The target is ubiquinone biosynthesis protein COQ4 from Bacteroidota, possibly a single domain of it.

Target sequence: MYKRIIDLRSRLLVYLTHHLALPVLRIIRKPQVFPYSKKQLLHFPPGTLGRDLVEMLEQNEFELLTHYAKHDMKHIILGYPTTDEGEVSLQAFMLGNRHLSFPVISTILYGIATMPEYWKAFYKAYRRGRKSATISHWQWFEIVHQPTHLLRQNLQNK

Starting minibinder sequence: QESYEEMQKKLFKKFKELNKEYIELTKELEEADDEDEEELEEKVEKTRRKLVAAAFYIWAGPD

All structures and binding changes described here come from computer prediction, not from laboratory measurement.

## Round 1: F15Q/N19Q

Problem: The starting design is the first reference. In the binder's first helix, F15 rests against target V14 and T17, and N19 against V14. What verdict would you predict for F15Q/N19Q?

Solution: Neutral; predicted binding is flat, and the reference stays. Q15 keeps V14 and hydrogen-bonds to target H18, while Q19 only grazes the target. The new bond may offset the lost aromatic packing.

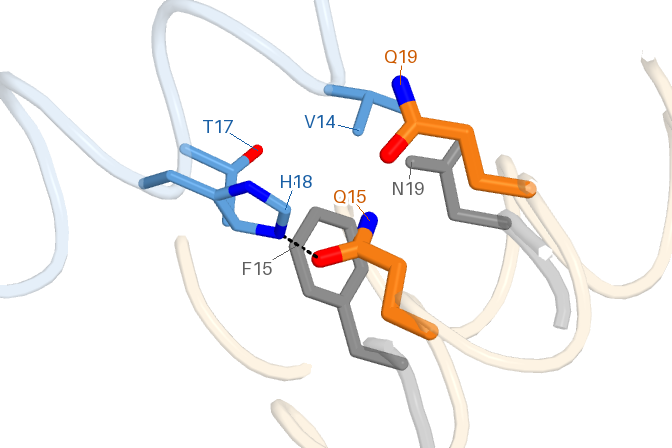
F15Q/N19Q beside target V14, T17 and H18, with old side chains gray, new ones orange and target residues blue. Only one of the repeated predictions is pictured each time, with dashes for its possible hydrogen bonds; the discussion ignores those that don't recur across predictions.

## Round 2: T26Y/W59L

Problem: Binder T26, in the first helix, hydrogen-bonds to target R11. W59, in the second, lies against target L16, T17, L20, A21, F102 and S106 and hydrogen-bonds to T17. Which way does predicted affinity move with T26Y/W59L?

Solution: Downward, so neither replacement is kept. Y26 touches target D7 instead, and L59 reaches only T17. Leucine probably underfills this largely hydrophobic pocket, though T26Y could also contribute.

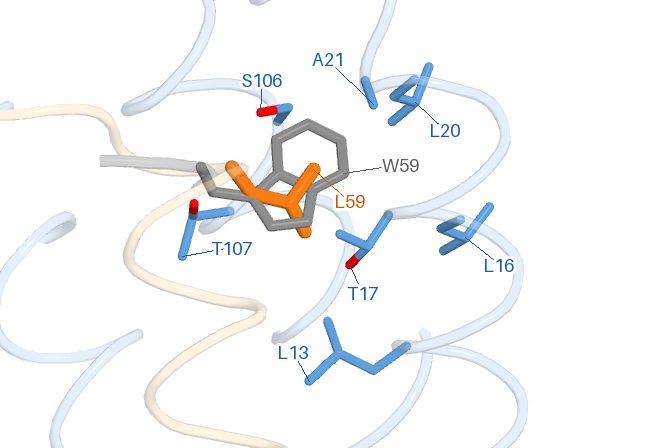
W59L among target L13, L16, T17, L20, A21, S106 and T107.

## Round 3: R48K/Y57R

Problem: In the binder's second helix, R48 touches target I6, hydrogen-bonds to S10 and forms a salt bridge with D84. Y57 meets target L65, Y68 and H71 and hydrogen-bonds to D72. Is R48K/Y57R predicted to strengthen the binder's hold?

Solution: No, predicted binding gets weaker, and the reference stands. K48 hardly reaches D84. R57 pairs with D72 and bonds to the target's E63 backbone, but leaves H71. The new salt bridge apparently does not cover the losses, and either replacement could be responsible.

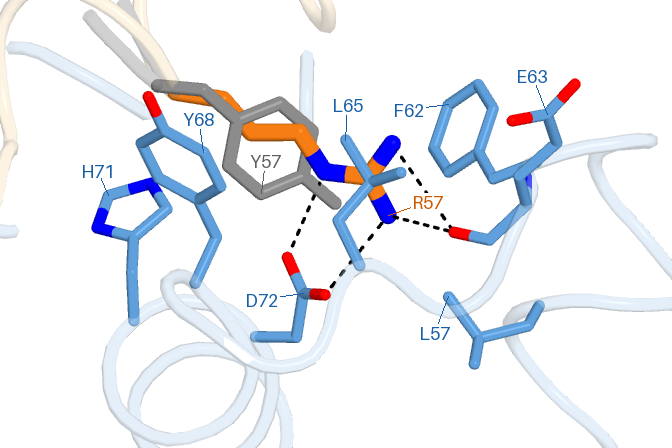
Y57R with target L57, F62, E63, L65, Y68, H71 and D72.

## Round 4: K50L

Problem: K50, in the binder's second helix, forms a salt bridge with target E61. How would you expect K50L to rate for binding?

Solution: Neutral; modelled binding is level, and lysine stays. L50 leans on target F62 instead. Either the salt bridge is worth little or hydrophobic contact makes up for it.

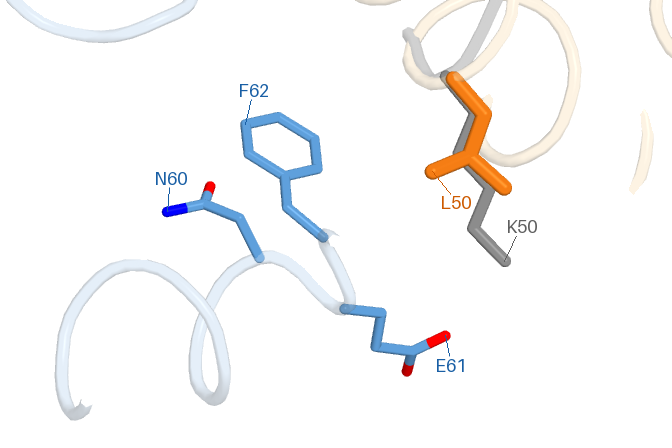
K50L near target N60, E61 and F62.

## Round 5: A53I

Problem: Binder A53, a turn further along, touches target F62. In which direction does computed affinity go with A53I?

Solution: Nowhere; it stays put in the model, as does the reference. I53 also meets F62. The branched side chain seems to fit but finds no new partner.

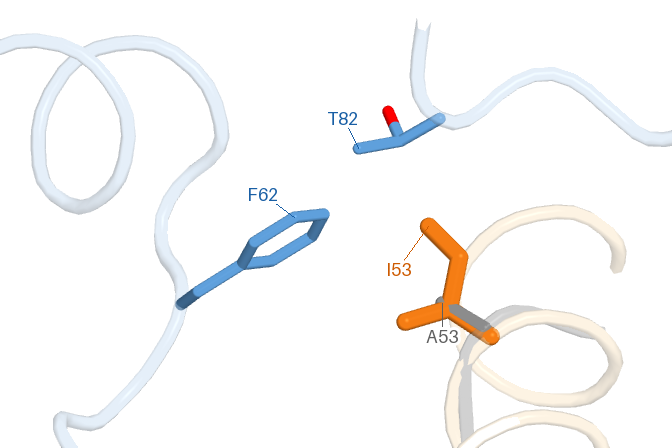
A53I near target F62 and T82.

## Round 6: L11R/R49K

Problem: L11, in the binder's first helix, sits against target L65 and Y68. R49, in the second, brushes target N60, T82 and T83. Does L11R/R49K tighten predicted binding?

Solution: No, predicted binding becomes far weaker, and both are dropped. R11 still meets L65 and Y68, K49 has no lasting contact, and binder Y4 loses its hold on target H67 and Y68. A charge against hydrophobic side chains is a plausible cause, although R49K is not ruled out.

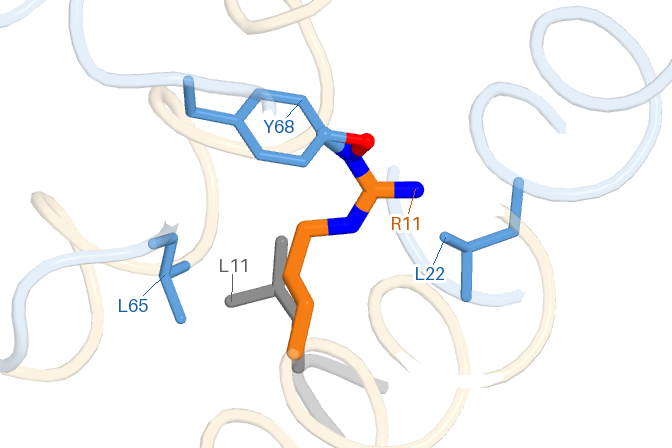
L11R with target L22, L65 and Y68.

## Round 7: M7Y

Problem: M7, in the binder's first helix, lies along the target loop of L65, T66, H67 and Y68. What is the likely verdict on M7Y?

Solution: Strongly unfavourable; predicted binding falls a long way, and methionine stays. Y7 hydrogen-bonds to T66 and touches H67 but loses L65 and Y68, while binder Y4 also leaves Y68. A rigid ring probably follows this loop less well than a flexible chain.

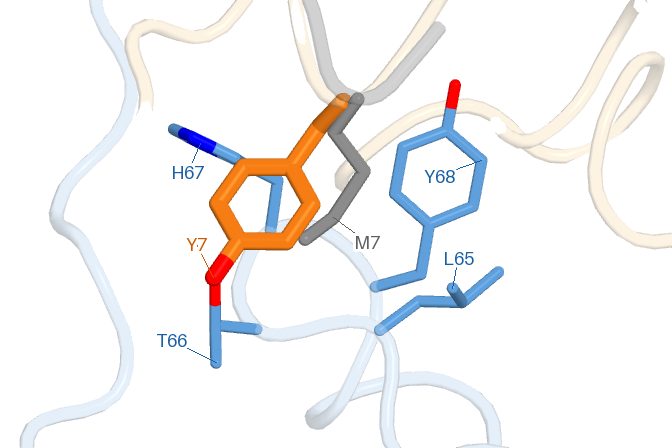
M7Y beside target L65, T66, H67 and Y68.

## Round 8: Q1L/A55G

Problem: The binder's N-terminal Q1 touches target V33, and A55, in the second helix, meets target L13 and T17. Where does modelled affinity head with Q1L/A55G?

Solution: Downward, so the reference is unchanged. L1 retains V33, but G55 only skims T17. Glycine removes a packing methyl group and tends to destabilize helices, making it the likelier, though unproven, cause.

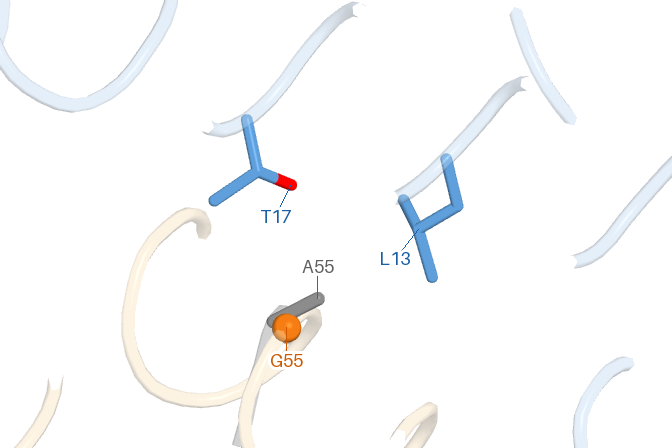
A55G opposite target L13 and T17.

## Round 9: S3Y/P62L

Problem: Near the binder's two ends, S3 grazes target H67, and P62 rests on target R29 and P31. Is S3Y/P62L expected to strengthen the interaction?

Solution: No, predicted binding stays roughly where it was, and neither is kept. Y3 meets target V33, and L62 moves to target A21, V24, L25, F102 and P103. That hydrophobic patch suits leucine, but lost contacts at binder Q1, Y4 and M7 may cancel any benefit.

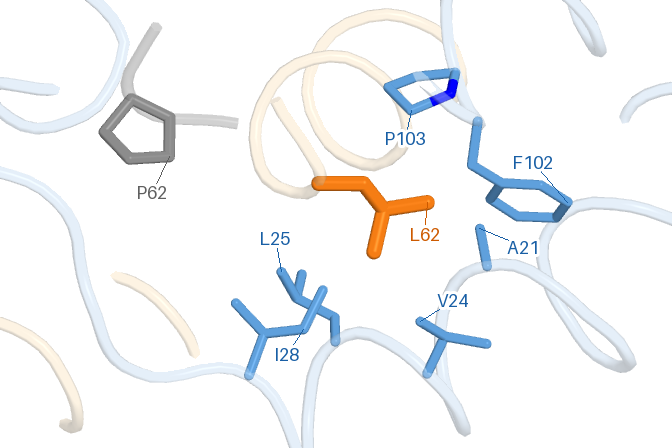
P62L with target A21, V24, L25, I28, F102 and P103, the old binder overlaid on the new pose.

## Round 10: Y22M

Problem: Y22, in the binder's first helix, hydrogen-bonds to target D7. What verdict would you expect for Y22M?

Solution: Very unfavourable; computed binding drops sharply, and tyrosine stays. M22 makes no stable contact, and binder N19, T26 and W59 also lose contacts. Tyrosine may help seat the helix, since the missing bond alone hardly explains so large a fall.

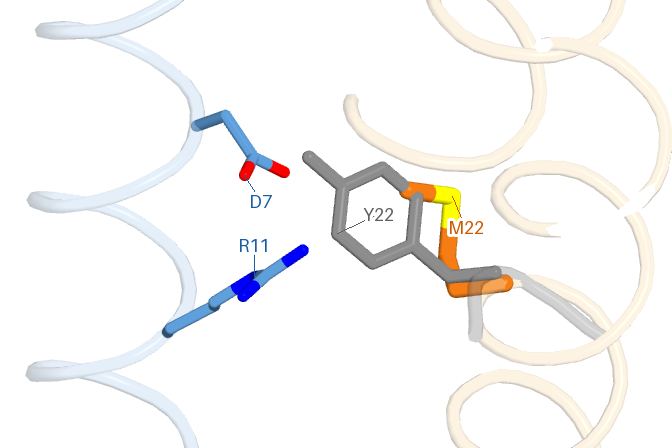
Y22M near target D7 and R11.

## Round 11: Q1S/S3T

Problem: At the binder's N-terminus, Q1 touches target V33 and S3 brushes target H67. Which way does predicted affinity shift with Q1S/S3T?

Solution: Neither way, and the reference carries on. S1 lets go of the target, and T3 still only brushes H67. This end of the chain seems to contribute little.

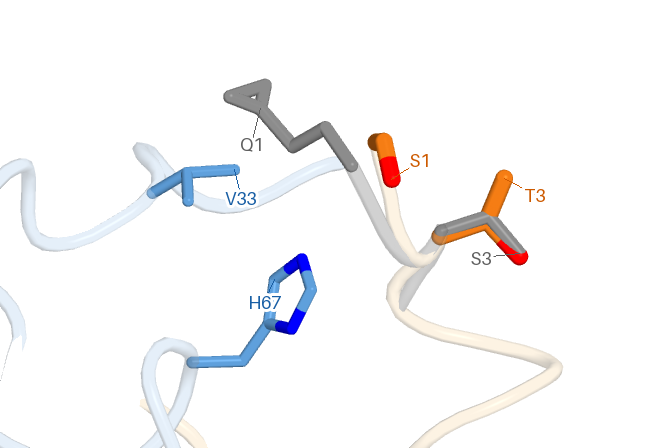
Q1S/S3T with target V33 and H67.

## Round 12: K50Y

Problem: Binder K50 still pairs with the negative charge of target E61. Does K50Y improve the binder's predicted grip?

Solution: No, modelled binding is about the same, so lysine remains. Y50 hydrogen-bonds to target E61 and the N60 backbone and lies against F62. Lysine, leucine and tyrosine perform alike here, suggesting a tolerant position.

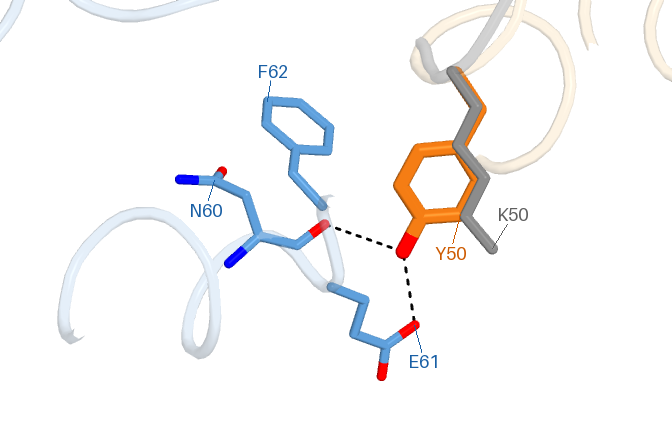
K50Y beside target N60, E61 and F62.

## Round 13: W59L

Problem: Binder W59 occupies the pocket of target L16, T17, L20, A21, F102 and S106. What is your predicted verdict on W59L alone?

Solution: Unfavourable; binding goes down in the model, and tryptophan stays. L59 again touches only T17, without the hydrogen bond. This replacement is enough to account for the decline in round 2, probably because leucine cannot match tryptophan's broad ring.

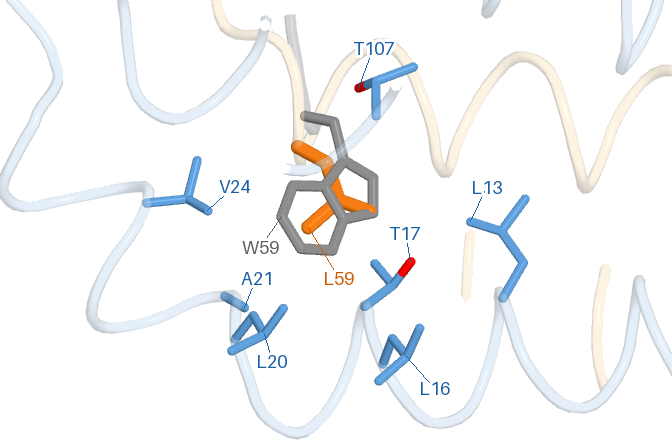
W59L among target L13, L16, T17, L20, A21, V24 and T107.

## Round 14: Y22D/F56Y

Problem: Binder Y22 hydrogen-bonds to target D7, and F56, in the second helix, nestles among target L13, E87, T107 and Y110. In which direction does expected affinity move with Y22D/F56Y?

Solution: Steeply downward, so both are discarded. D22 forms a salt bridge with target R11, and Y56 hydrogen-bonds to target D84 but loses Y110. Given round 10, removing the ring at 22 may be explanation enough; the effect of F56Y stays uncertain.

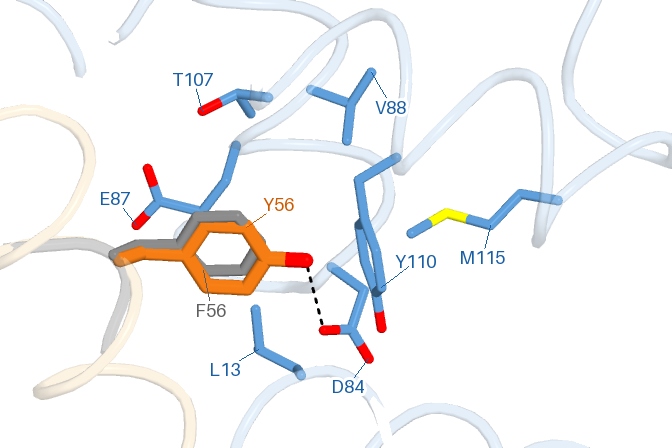
F56Y among target L13, D84, E87, V88, T107, Y110 and M115.

## Round 15: P62T

Problem: P62, in the binder's C-terminal tail, rests on target R29 and P31. Is P62T predicted to make binding stronger?

Solution: Yes, it strengthens predicted binding, and this design becomes the reference. T62 touches target P31 and Y68, while binder D63 exchanges its salt bridge with target R29 for a hydrogen bond to H99. Removing proline may let the tail settle better, though leucine, alongside S3Y, gave no gain in round 9.

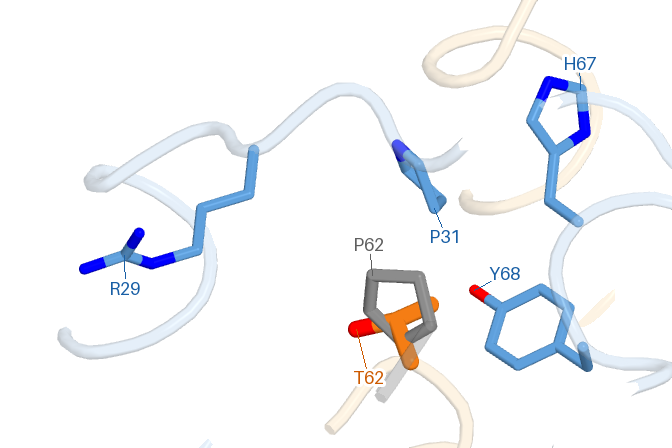
P62T with target R29, P31, H67 and Y68.

## Round 16: T62L

Problem: In the new reference, binder T62 meets target P31 and Y68. How would you judge T62L for predicted binding?

Solution: Neutral; computed binding is flat, and threonine stays. L62 keeps both partners and adds target H67, so the threonine hydroxyl seems inessential. The contacts do not settle why leucine matches threonine here yet brought no gain in round 9.

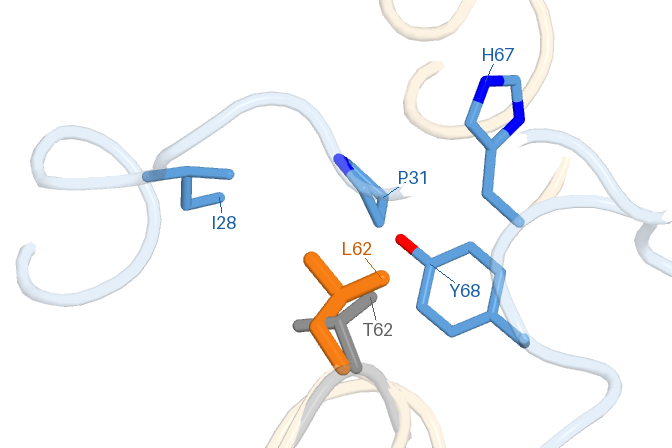
T62L with target I28, P31, H67 and Y68.

## Round 17: R48S/Y57M

Problem: Binder R48 touches target I6 and bonds to S10 and D84, but lies near the like-charged R9. Y57 meets target Y68 and H71 and hydrogen-bonds to D72. Where does predicted affinity go with R48S/Y57M?

Solution: Nowhere much, and the reference holds. S48 scarcely reaches the target, and M57 keeps Y68 and H71 without the D72 bond. Relief of charge repulsion may offset the lost bonds. Neither original residue looks indispensable, so round 3 may reflect the particular charged substitutes.

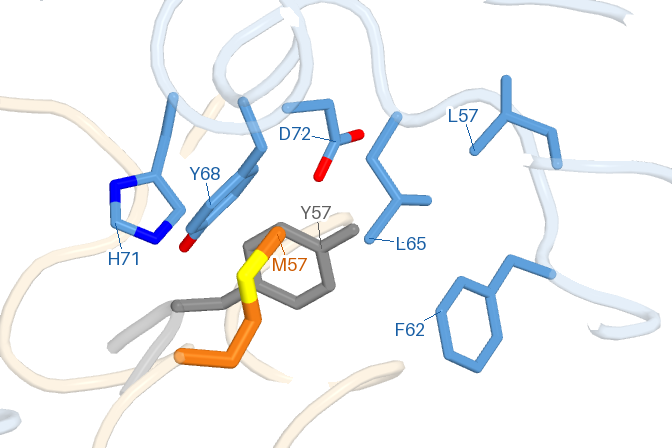
Y57M with target L57, F62, L65, Y68, H71 and D72.

## Round 18: M7Q/A55L

Problem: Binder M7 now lies against target L65, H67 and Y68, and A55 against target L13 and T17. Does M7Q/A55L strengthen the modelled hold on the target?

Solution: Yes, predicted binding is stronger, and both replacements enter the reference. Q7 retains L65 and hydrogen-bonds to the backbone and side chains of target T66 and H67, while L55 rests on L13. A flexible amide may suit this loop better than tyrosine's ring, and leucine offers more hydrophobic surface, but neither can be credited alone. Binder Y22 loses its bond to target D7, so that bond appears dispensable.

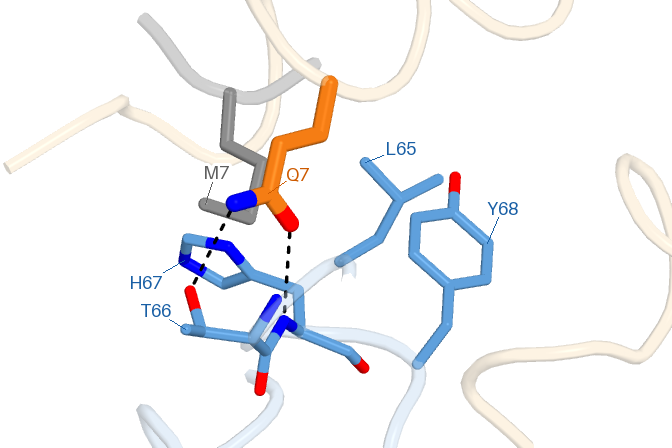
M7Q beside target L65, T66, H67 and Y68.

## The final design

The best design carries M7Q/A55L/P62T. It is predicted to bind far better than the start, with a confidently modelled interface.

Final binder sequence: QESYEEQQKKLFKKFKELNKEYIELTKELEEADDEDEEELEEKVEKTRRKLVAALFYIWAGTD

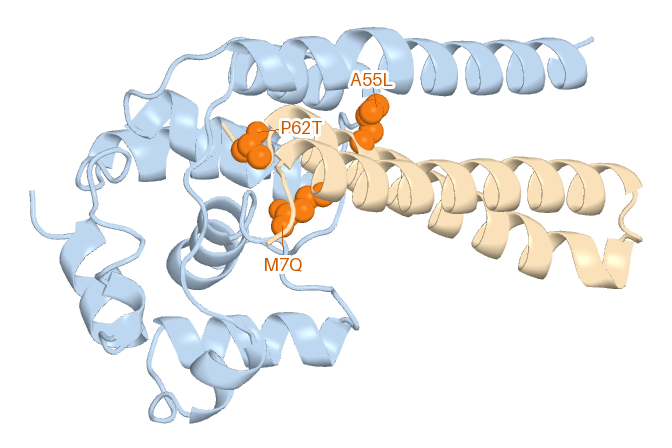
The final complex, with the target pale blue, the binder pale orange and side chains that differ from the start as orange spheres.

## What this target wants

The predictions favour a large aromatic side chain at binder position 59, where tryptophan finally lies against target A21, L25, F102 and P103 and hydrogen-bonds to S106. They also favour tyrosine at 22, which ends up against target I6.

Along the target's L65 to Y68 loop, the preferred design has a flexible, hydrogen-bonding glutamine at binder position 7 and a hydrophobic leucine at 11, with threonine or leucine nearby at 62. Leucine at 55 faces target L13. Support for the choices at 7, 11 and 55 comes largely from paired replacements. Binder Y4, F12 and F56 also make broad contact, and R49 pairs with target D84 and E85, but none is tested alone.

Binder positions 1, 3, 50 and 53 appear tolerant. The predictions argue against tyrosine at 7, methionine at 22 and leucine at 59. Less certainly, they discourage arginine at 11, aspartate at 22, glycine at 55 and the R48K/Y57R pair. A new hydrogen bond or salt bridge is not enough by itself, since several designs gain one and still lose predicted affinity.